# Shaping a nanobody against a Thermus alpha/beta hydrolase

The target is an alpha/beta hydrolase from Thermus, or possibly one domain of it. The site is a largely helical surface bordered by loops and short stretches of strand, where nonpolar side chains lie beside a histidine and several glutamates.

Target sequence: MRRAGYLHLYGLNLVFDRVGKGPPVLLVAEEASRWPEALPEGYAFYLLDLPGYGRTEGPRMAPEELAHFVAGFAVMMNLGAPWVLLRGLGLALGPHLEALGLRALPAEGVEVAEVLSSKLSYGNIDLGGNL

Starting nanobody: QGQLVESGGGLVQPGGSLRLSCADAGDISILDEMAWYRQAPGKERELVARIFGGVLPYYADFVKGRFTISRDNAKSTLYLQMNSLKPEDTAMYYCARISLSARLGRLRDYWGQGTRVTVSA

This is the structural model for those sequences.
């Protein structure tokens, strides 16, 4: 189900998993393994290993730098402005992602399906806060 | 890197329009964040607008739809279209480029010298 992908980005080889079909959604924590195996249908999920975590080699970076890396991924993969769900380290990226024009939602302690059904069911969501 | 050059400033009446341009003699990477900041006399420099990858814009609240940031990837040029100008928009306007140096794990920023915008009756 999940398939590993690689993207050369900012001179690093970013590793990610991809699963599903539909509108793109980024799942951002330290690494892809922080997310549950079962994910809802109807979306194309991209689960990132951030620099210095999981399968992506590179220096550890502060949240603002990591947010640029995530935004760079969205641009280079031609995903437009996908929703970004955040757990763990990814929670610190939220304000920086919003400042870069991405829409970010915390998903710590909440199932991915629940976040998506409550926030995206009518298409446009303006909030970057908790559910 | 330190070669950002702004142009397009000038004197304009309230309600008028100006288009600011920012060019780098080298290439601006598609992955750079580009921004316009402004500084009025006696005030701190403040963000006006930014755009990441030429496709993800963000605007300060005071812009309220009056300004549009854009980037021409073919010409490596950043623009700020300013409409419905008000006296409060009088400031020095600066172009900034923010790049991730992944080797260093750090953001680096580069600034132009600025272009003056004066809005007065």
């Amino acid at each position: 189900m999940r398939r590993a992908g690689y993207l050369h980005l900012y001179g690093l080889n970013l590793v990610f998993d991809r699963v599903g079909k539909g509108p793109p959604v980024l799942l951002v924590a330290e690494e892809a393994s922080r997310w549950p195996e079962a994910l809802p249908e109807g979306y194309a999920f991209y689960l990132l290993d951030l620099p210095g975590y999981g399968r992506t080699e590179g220096p550890r970076m502060a949240p603002e730098e990591l947010a640029h890396f995530v935004a760079g991924f969205a641009v280079m993969m031609n995903l437009g402005a996908p929703w970004v769900l955040l757990r763990g380290l990814g929670l610190a990226l939220g304000p920086h992602l919003e400042a870069l024009g991405l829409r970010a939602l915390p998903a710590e302690g909440v199932e991915v399906a629940e976040v998506l059904s409550s926030k995206l069911s009518y298409g446009n969501i303006d909030l970057g806060g908790n559910l | 890197q330190g070669q950002l050059v702004e142009s397009g400033g000038g004197l304009v009446q309230p309600g008028g329009s100006l288009r600011l341009s920012c060019a780098d003699a080298g290439d601006i990477s598609i992955l750079d964040e580009m921004a316009w900041y402004r500084q009025a006399p006696g005030k701190e420099r403040e963000l006006v607008a930014r755009i990441f990858g030429g496709v993800l814009p963000y605007y300060a609240d005071f812009v309220k739809g009056r300004f549009t940031i854009s980037r021409d990837n073919a010409k490596s040029t950043l623009y700020l279209q300013m409409n419905s100008l008000k006296p409060e928009d009088t400031a020095m306007y600066y172009c900034a480029r923010i790049s991730l140096s992944a080797r260093l794990g750090r953001l680096r920023d580069y600034w132009g010298q600025g272009t003056r915008v004066t809005v007065s009756a």

Residues are numbered sequentially along each chain, not by an antibody scheme. All structures and binding effects described here are computed predictions, not experimental measurements. Each candidate is compared with its parent sequence, the best design up to that point.

## CDR3 and its neighbouring loops

What comes of Tyr58Val + Ala102Val, when the binder's CDR2 tyrosine rests on target Glu98 and Ala99 and its CDR3 alanine on target Tyr10 and Leu12?

The pair is predicted to be beneficial and enters the parent sequence. Val102 additionally reaches target Pro59 and Phe69, while Val58 only grazes the surface and binder Glu33 loses its hydrogen bond to target His68. Fuller packing of the nonpolar patch may outweigh those losses.

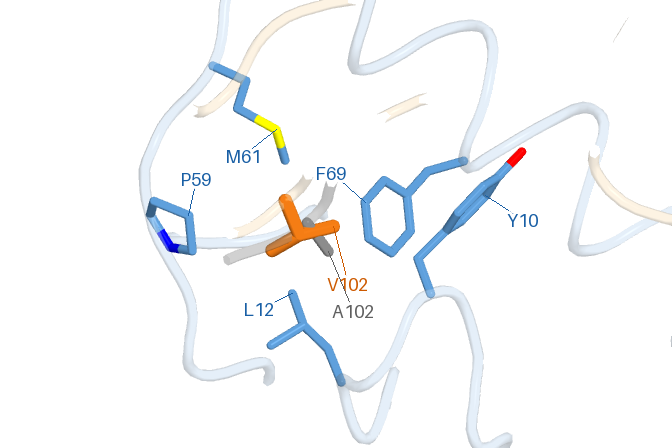
Ala102Val beside target Tyr10, Leu12, Pro59 and Phe69, with the old side chain gray, the new one orange and target residues blue. Each close-up shows one of several predicted models, with close polar atoms joined by dashes; the description keeps to bonds found in a majority of the models.

How does Leu31Phe + Glu33Asp + Leu56Tyr + Val102Ile fare? In CDR1, Leu31 contacts target Leu9, Tyr10, Gly72 and Met76, and Glu33 brushes target His68. Leu56 meets target Ala81 and Leu102, and Val102 fills its patch.

Predicted affinity is far lower. No reliable pose emerges, though three enlarged side chains could overcrowd surfaces that already fit.

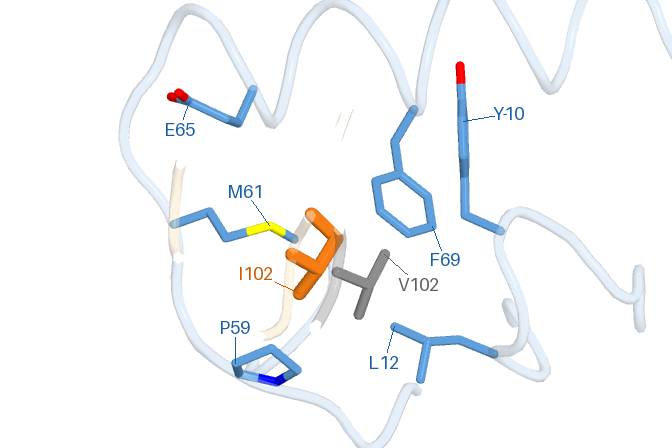
Val102Ile, laid onto the parent's pose, near target Tyr10, Leu12 and Phe69.

What about Leu56Arg + Leu107Ile? Binder Leu56 lies against target Ala81 and Leu102, while Leu107 in CDR3 covers target Glu64, Glu65 and His68, its backbone hydrogen-bonded to Glu65.

This is a much poorer predicted binder. Ile107 keeps those contacts, but Arg56 sits near target Arg103, and binder Val102 loses target Phe69. Replacing nonpolar packing with charge repulsion is a plausible cause.

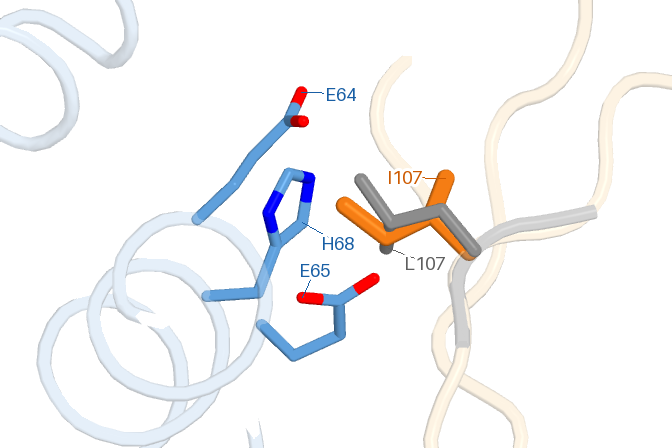
Leu107Ile against target Glu64, Glu65 and His68.

## CDR1 and CDR2 along the central helix

What happens with Leu31Met + Phe52Ile + Leu107Asp? Binder Phe52 spans target His68, Ala71, Gly72, Val75 and Leu100, while the two leucines sit by target Tyr10 and Glu65, respectively.

The mutations are predicted to be strongly deleterious, and the binder cannot be placed with confidence. An aspartate would probably be repelled by target Glu64 and Glu65, although its effect is not isolated.

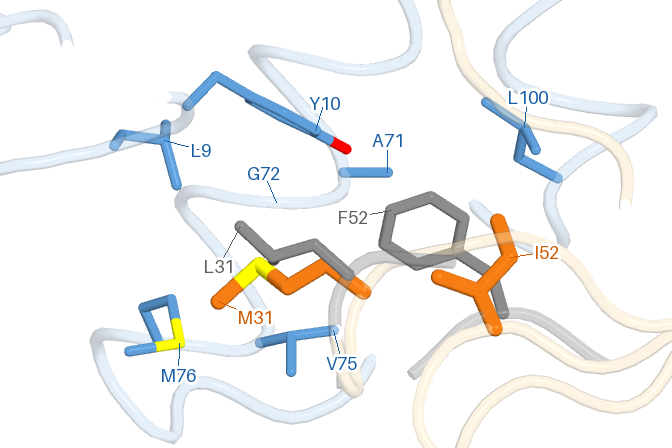
Leu31Met + Phe52Ile, laid onto the parent's pose, near target Tyr10, Ala71, Val75 and Met76.

And Leu31Met + Phe52Trp, which replaces the same leucine by target Tyr10 and the phenylalanine on the helix?

It is far inferior by the score. The binder adopts another pose, with Met31 on target Glu64, Glu65 and His68, and Trp52 around target Tyr10, Met61 and Phe69. The larger ring may not fit the original arrangement.

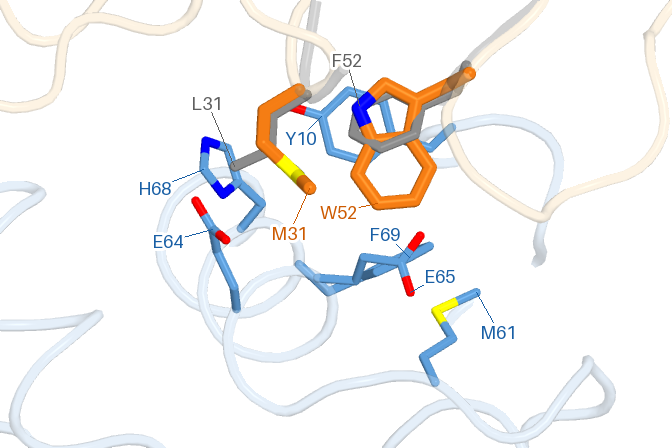
Leu31Met + Phe52Trp near target Tyr10, Glu65, His68 and Phe69, with the old binder laid onto the new pose.

Does Arg50Ala + Ile98Leu matter, given that these binder residues only skim target Ala99 and His68, respectively?

Predicted affinity is lower. Neither replacement holds a steady contact, and the pose changes. The original residues might support the binding loops, but their slight contacts do not explain the result.

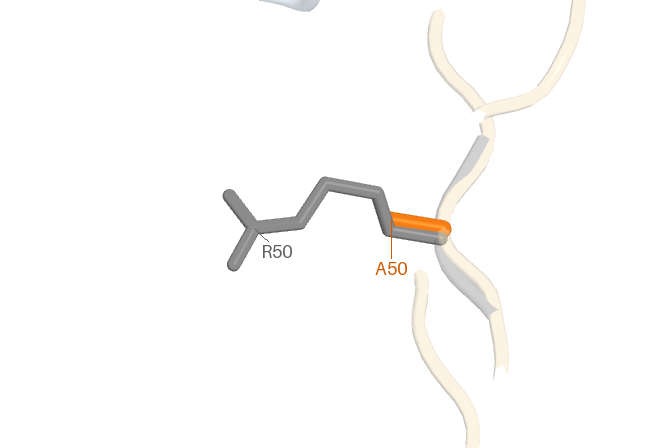
Arg50Ala, with the old binder laid onto the new pose and no target residue close enough to draw.

What follows from Ile30Phe + Leu107Ile, where binder Ile30 touches target Val75 and Leu107 lies over target Glu64, Glu65 and His68?

The pair is predicted to destabilize the complex. Phe30 adds target Met76, other binder residues gather on Val75, and Ile107 retains its contacts. However, binder Leu31 loses target Leu9 and its backbone hydrogen bond to Tyr10, suggesting that the ring displaces CDR1.

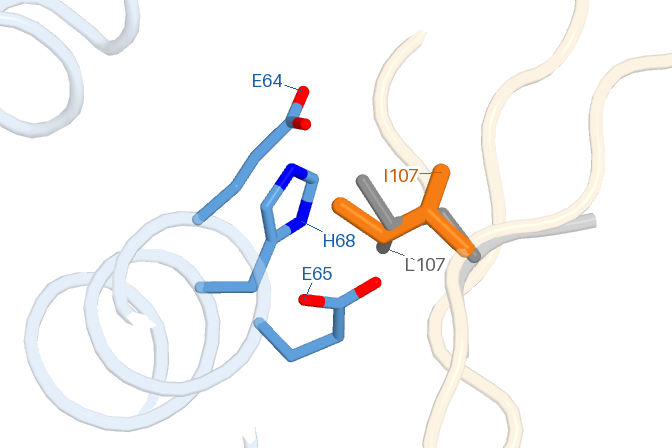
Leu107Ile beside target Glu64, Glu65 and His68.

How does Phe52Leu + Pro57Ile + Arg108Lys compare? Binder Phe52 covers the target helix from His68 to Val75, whereas Pro57 and Arg108 have no lasting contact.

It is a better predicted binder and becomes the parent sequence. Leu52 keeps only target Ala71, Ile57 grazes target Gly101, and Lys108 stays free. Elsewhere, binder Glu33 regains its hydrogen bond to target His68, and Val55 and Val58 settle on target Gly80 and Leu100. A smaller side chain or the removal of proline may let CDR2 seat differently.

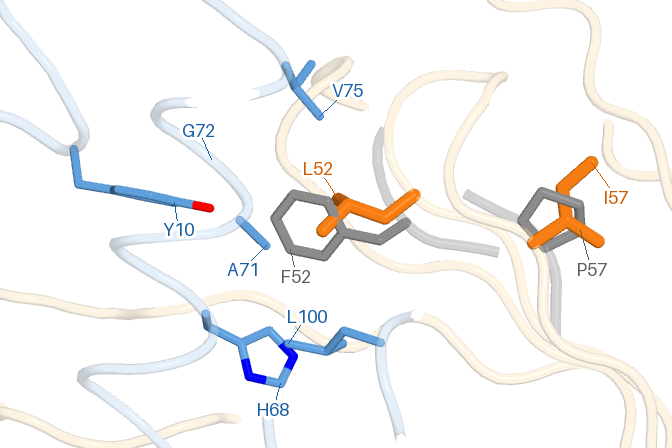
Phe52Leu + Pro57Ile with target His68, Ala71, Val75 and Leu100.

## The acidic patch and the rim

What is the effect of Ile30Pro + Gly105Arg + Arg106Lys + Leu107Tyr? Binder Ile30 contacts target Val75, Gly105 and Arg106 lightly touch target Glu65, and Leu107 covers the acidic patch at Glu64 and Glu65.

The set is predicted to be highly deleterious. Arg105 hydrogen-bonds to the backbone of target Arg60, and Tyr107 to target His68 and the backbone of both glutamates. Yet Pro30 disengages, and binder Leu52, Val55 and Val58 lose packing. The new bonds apparently cannot repay those losses.

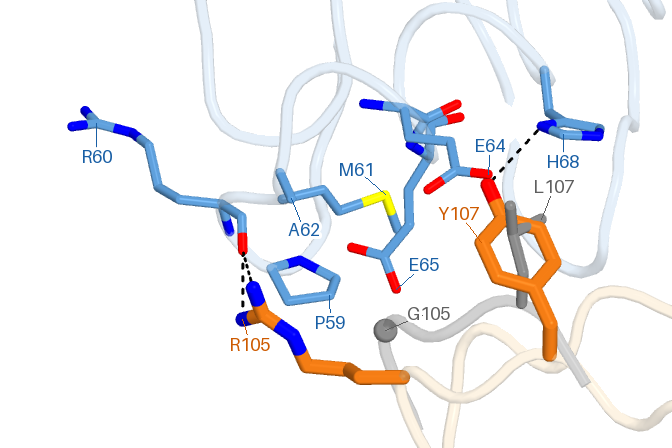
Gly105Arg + Leu107Tyr near target Arg60, Glu64, Glu65 and His68.

Where does Arg50Val + Val58Trp + Leu107Arg lead? Binder Arg50 skims target Ala99 and Leu100, Val58 rests on that leucine, and Leu107 occupies the acidic patch.

The result is a far poorer predicted binder with no dependable pose. Arginine would complement the patch's charge, but it may pack less well than leucine, and tryptophan may be too large for position 58.

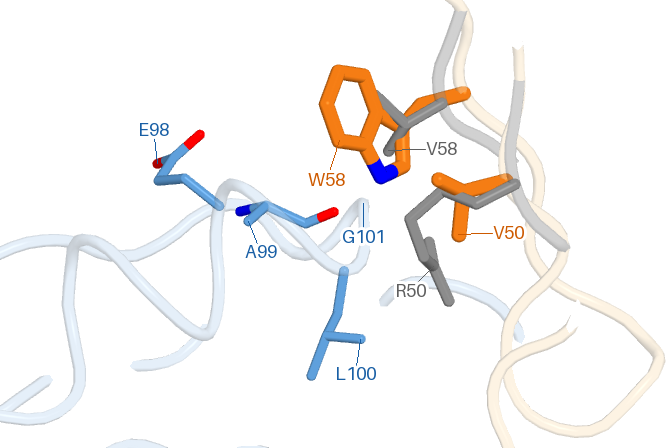
Arg50Val + Val58Trp, laid onto the parent's pose, near target Glu98, Ala99, Leu100 and Gly101.

What does Gly54Asp + Ile57Thr + Ser101Asp + Leu104Phe do, when among these binder residues only Ile57 even brushes the target, at Gly101?

It is predicted to be about neutral, so the parent sequence stays. Thr57 keeps the light touch and the others remain unengaged, though binder Val102 loses target Pro59. These positions probably tolerate change because they contribute little contact.

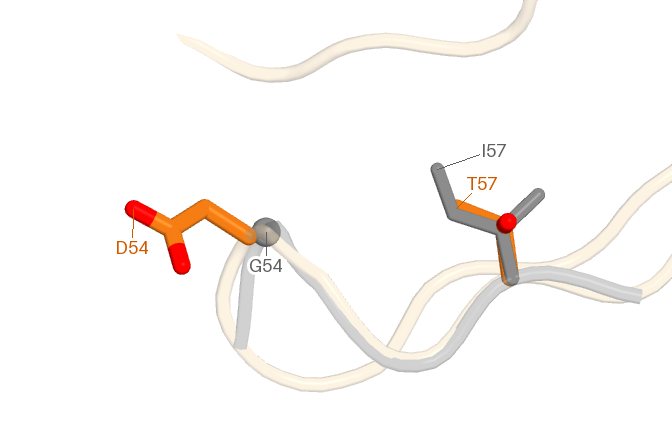
Gly54Asp + Ile57Thr, with no target residue near enough to draw.

## Around target His68

How does Glu33Thr + Met34Leu + Gly54Asp + Ser99Glu turn out? Binder Glu33 hydrogen-bonds to target His68, and the other three make no steady contact.

This candidate is superior by the score, and all four mutations join the parent sequence. Thr33 preserves the bond, the other replacements stay off the target, and binder Arg50 gains a hydrogen bond to the backbone of target Ala99. A shorter partner for the histidine may allow closer seating, but no single mutation can be credited.

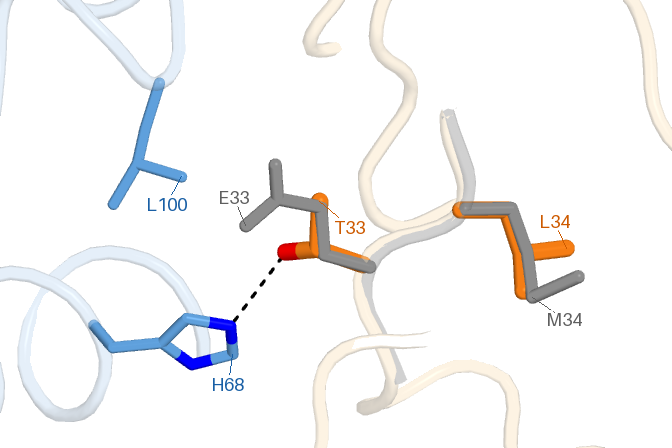
Glu33Thr + Met34Leu with target His68 and Leu100.

What about Ile30Glu + Ile98Leu + Val102Ile + Gly105Glu? Binder Ile30 meets target Val75, Val102 fills the patch by target Tyr10, Ile98 grazes target His68, and Gly105 skims target Met61 and Glu65.

Predicted affinity is much lower. The pose shifts: Glu30 and Leu98 lack steady contacts, Ile102 moves to target Gly101 and Leu102, and Glu105 brushes target Asn78. The added glutamates may be ill suited to nonpolar Val75 and acidic Glu65.

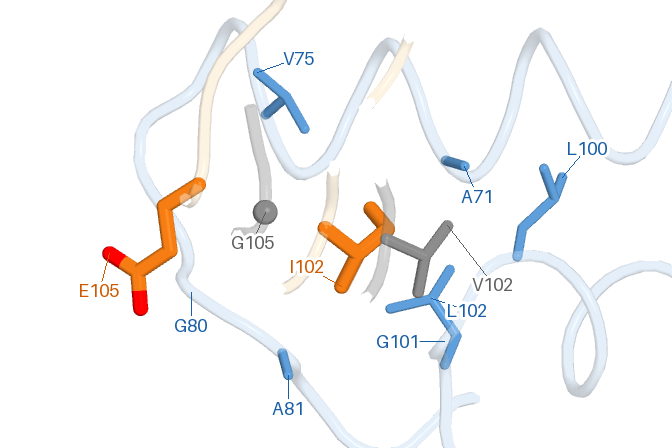
Val102Ile + Gly105Glu with target Val75, Gly101 and Leu102, the old binder laid onto the new pose.

What results from Thr33Pro + Leu34Met + Ser101Asp + Asp109Thr, where only Thr33 engages the target, through its bond to His68?

The combination is predicted to destabilize the complex greatly. Pro33 lies against target Tyr10 and His68, and Asp101 grazes target Val75, while binder Leu56 and Val58 lose target Ala71 and Leu100. Proline lacks threonine's hydroxyl and constrains the backbone, either of which could contribute.

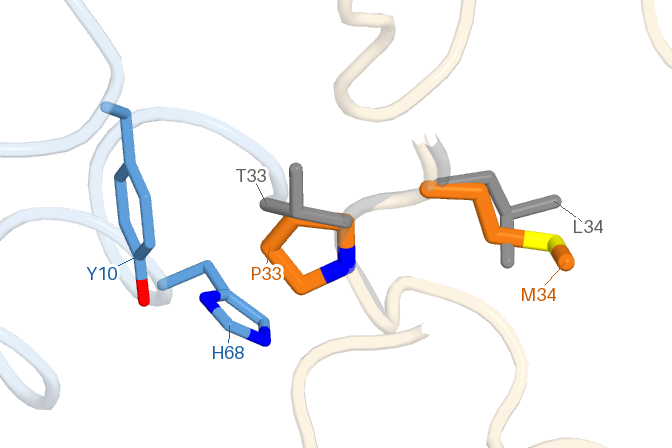
Thr33Pro + Leu34Met near target Tyr10 and His68, with the old binder laid onto the new pose.

## The surfaces flanking target Tyr10

How does Val55Ile + Val102Lys + Leu107Ile perform? Binder Val55 touches target Gly80, Val102 nestles among target Tyr10, Leu12, Pro59, Met61 and Phe69, and Leu107 covers the acidic patch.

By the score, it is far inferior. Ile55 keeps its contact, but Lys102 reaches only target Tyr10 and Gly11, and binder positions 33 and 107 lose their hydrogen bonds. The nonpolar patch probably accommodates a charge poorly.

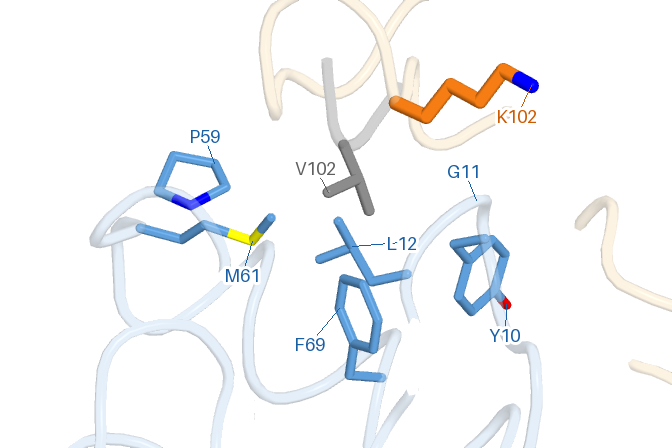
Val102Lys with target Tyr10, Gly11, Leu12 and Phe69.

What of Leu56Val + Ile57Asn + Leu100Trp + Val102Ile? Binder Leu100 contacts target Tyr10, Glu65, His68 and Phe69, next to the patch holding Val102. Leu56 meets target Ala71, Ala81 and Leu102, and Ile57 skims target Gly101.

These mutations are predicted to be severely deleterious. Without a trustworthy pose the cause is uncertain, but two larger CDR3 side chains could crowd target Tyr10 and Phe69.

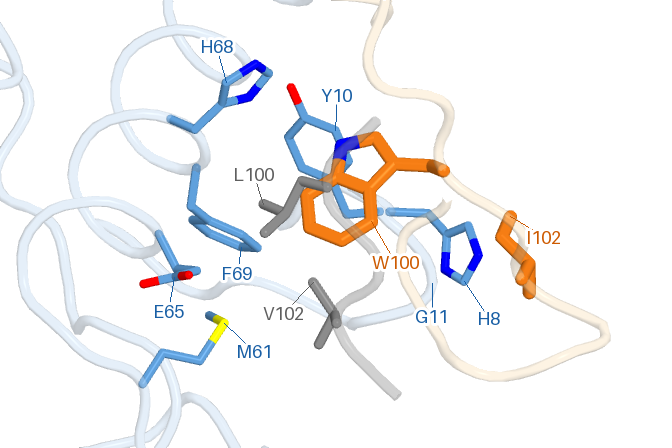
Leu100Trp + Val102Ile, laid onto the parent's pose, near target Tyr10, His68 and Phe69.

What does Leu31Gln + Val58Ser + Val102Ile + Arg106Leu bring? Binder Leu31 lies among target Leu9, Tyr10, Gly72, Val75 and Met76. Val58 rests on target Leu100, Val102 fills its patch, and Arg106 brushes target Glu65.

It is a much poorer predicted binder. Gln31 and Ser58 add hydrogen bonds to the target backbone at Tyr10 and Ala99, but give up packing on Leu9, Gly72, Val75 and Leu100. Contacts at binder positions 102 and 106 are unchanged, so lost nonpolar burial is the likelier explanation.

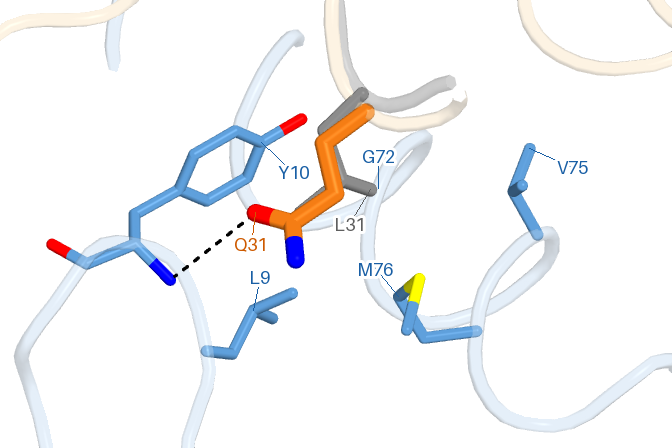
Leu31Gln among target Leu9, Tyr10, Gly72, Val75 and Met76.

## The interface as a whole

The best design carries Glu33Thr + Met34Leu + Phe52Leu + Gly54Asp + Pro57Ile + Tyr58Val + Ser99Glu + Ala102Val + Arg108Lys. It is a far better predicted binder than the starting nanobody, and its interface is modelled with confidence.

Final sequence: QGQLVESGGGLVQPGGSLRLSCADAGDISILDTLAWYRQAPGKERELVARILGDVLIVYADFVKGRFTISRDNAKSTLYLQMNSLKPEDTAMYYCARIELSVRLGRLKDYWGQGTRVTVSA

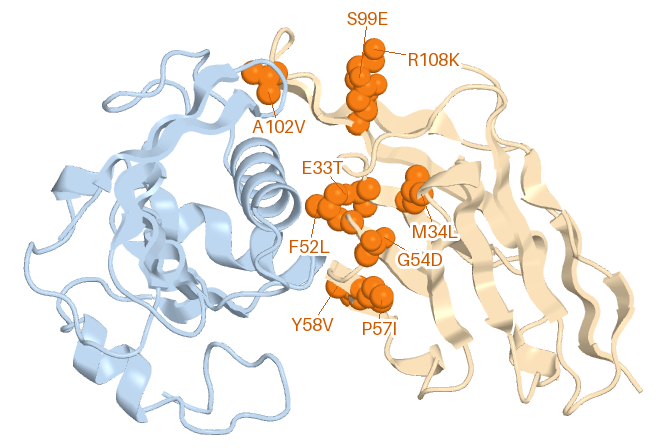
The final complex, with the target pale blue, the binder pale orange and side chains that differ from the start as orange spheres.

What does this target want from a binder?

The predictions favor moderately sized aliphatic side chains. Binder Leu31, Leu100 and Val102 surround target Tyr10, Ile30 meets target Val75, and Leu107 covers target Glu64, Glu65 and His68. In CDR2, Leu52, Val55, Leu56 and Val58 extend the packing across the helix and nearby loops. The favored hydrogen bonds run from binder Thr33 to target His68, from Arg50 to the backbone of target Ala99, and from the backbones of Leu31 and Leu107 to target Tyr10 and Glu65.

Because the mutations come in groups, rules for single positions remain inferences. Still, the predictions argue against large aromatics at the binder's main packing positions, charges at 30, 56, 102 or 107, and proline at 30 or 33. Even isoleucine at 102 or 107 appears only in poorer candidates. They also disfavor gaining hydrogen bonds at the expense of nonpolar packing.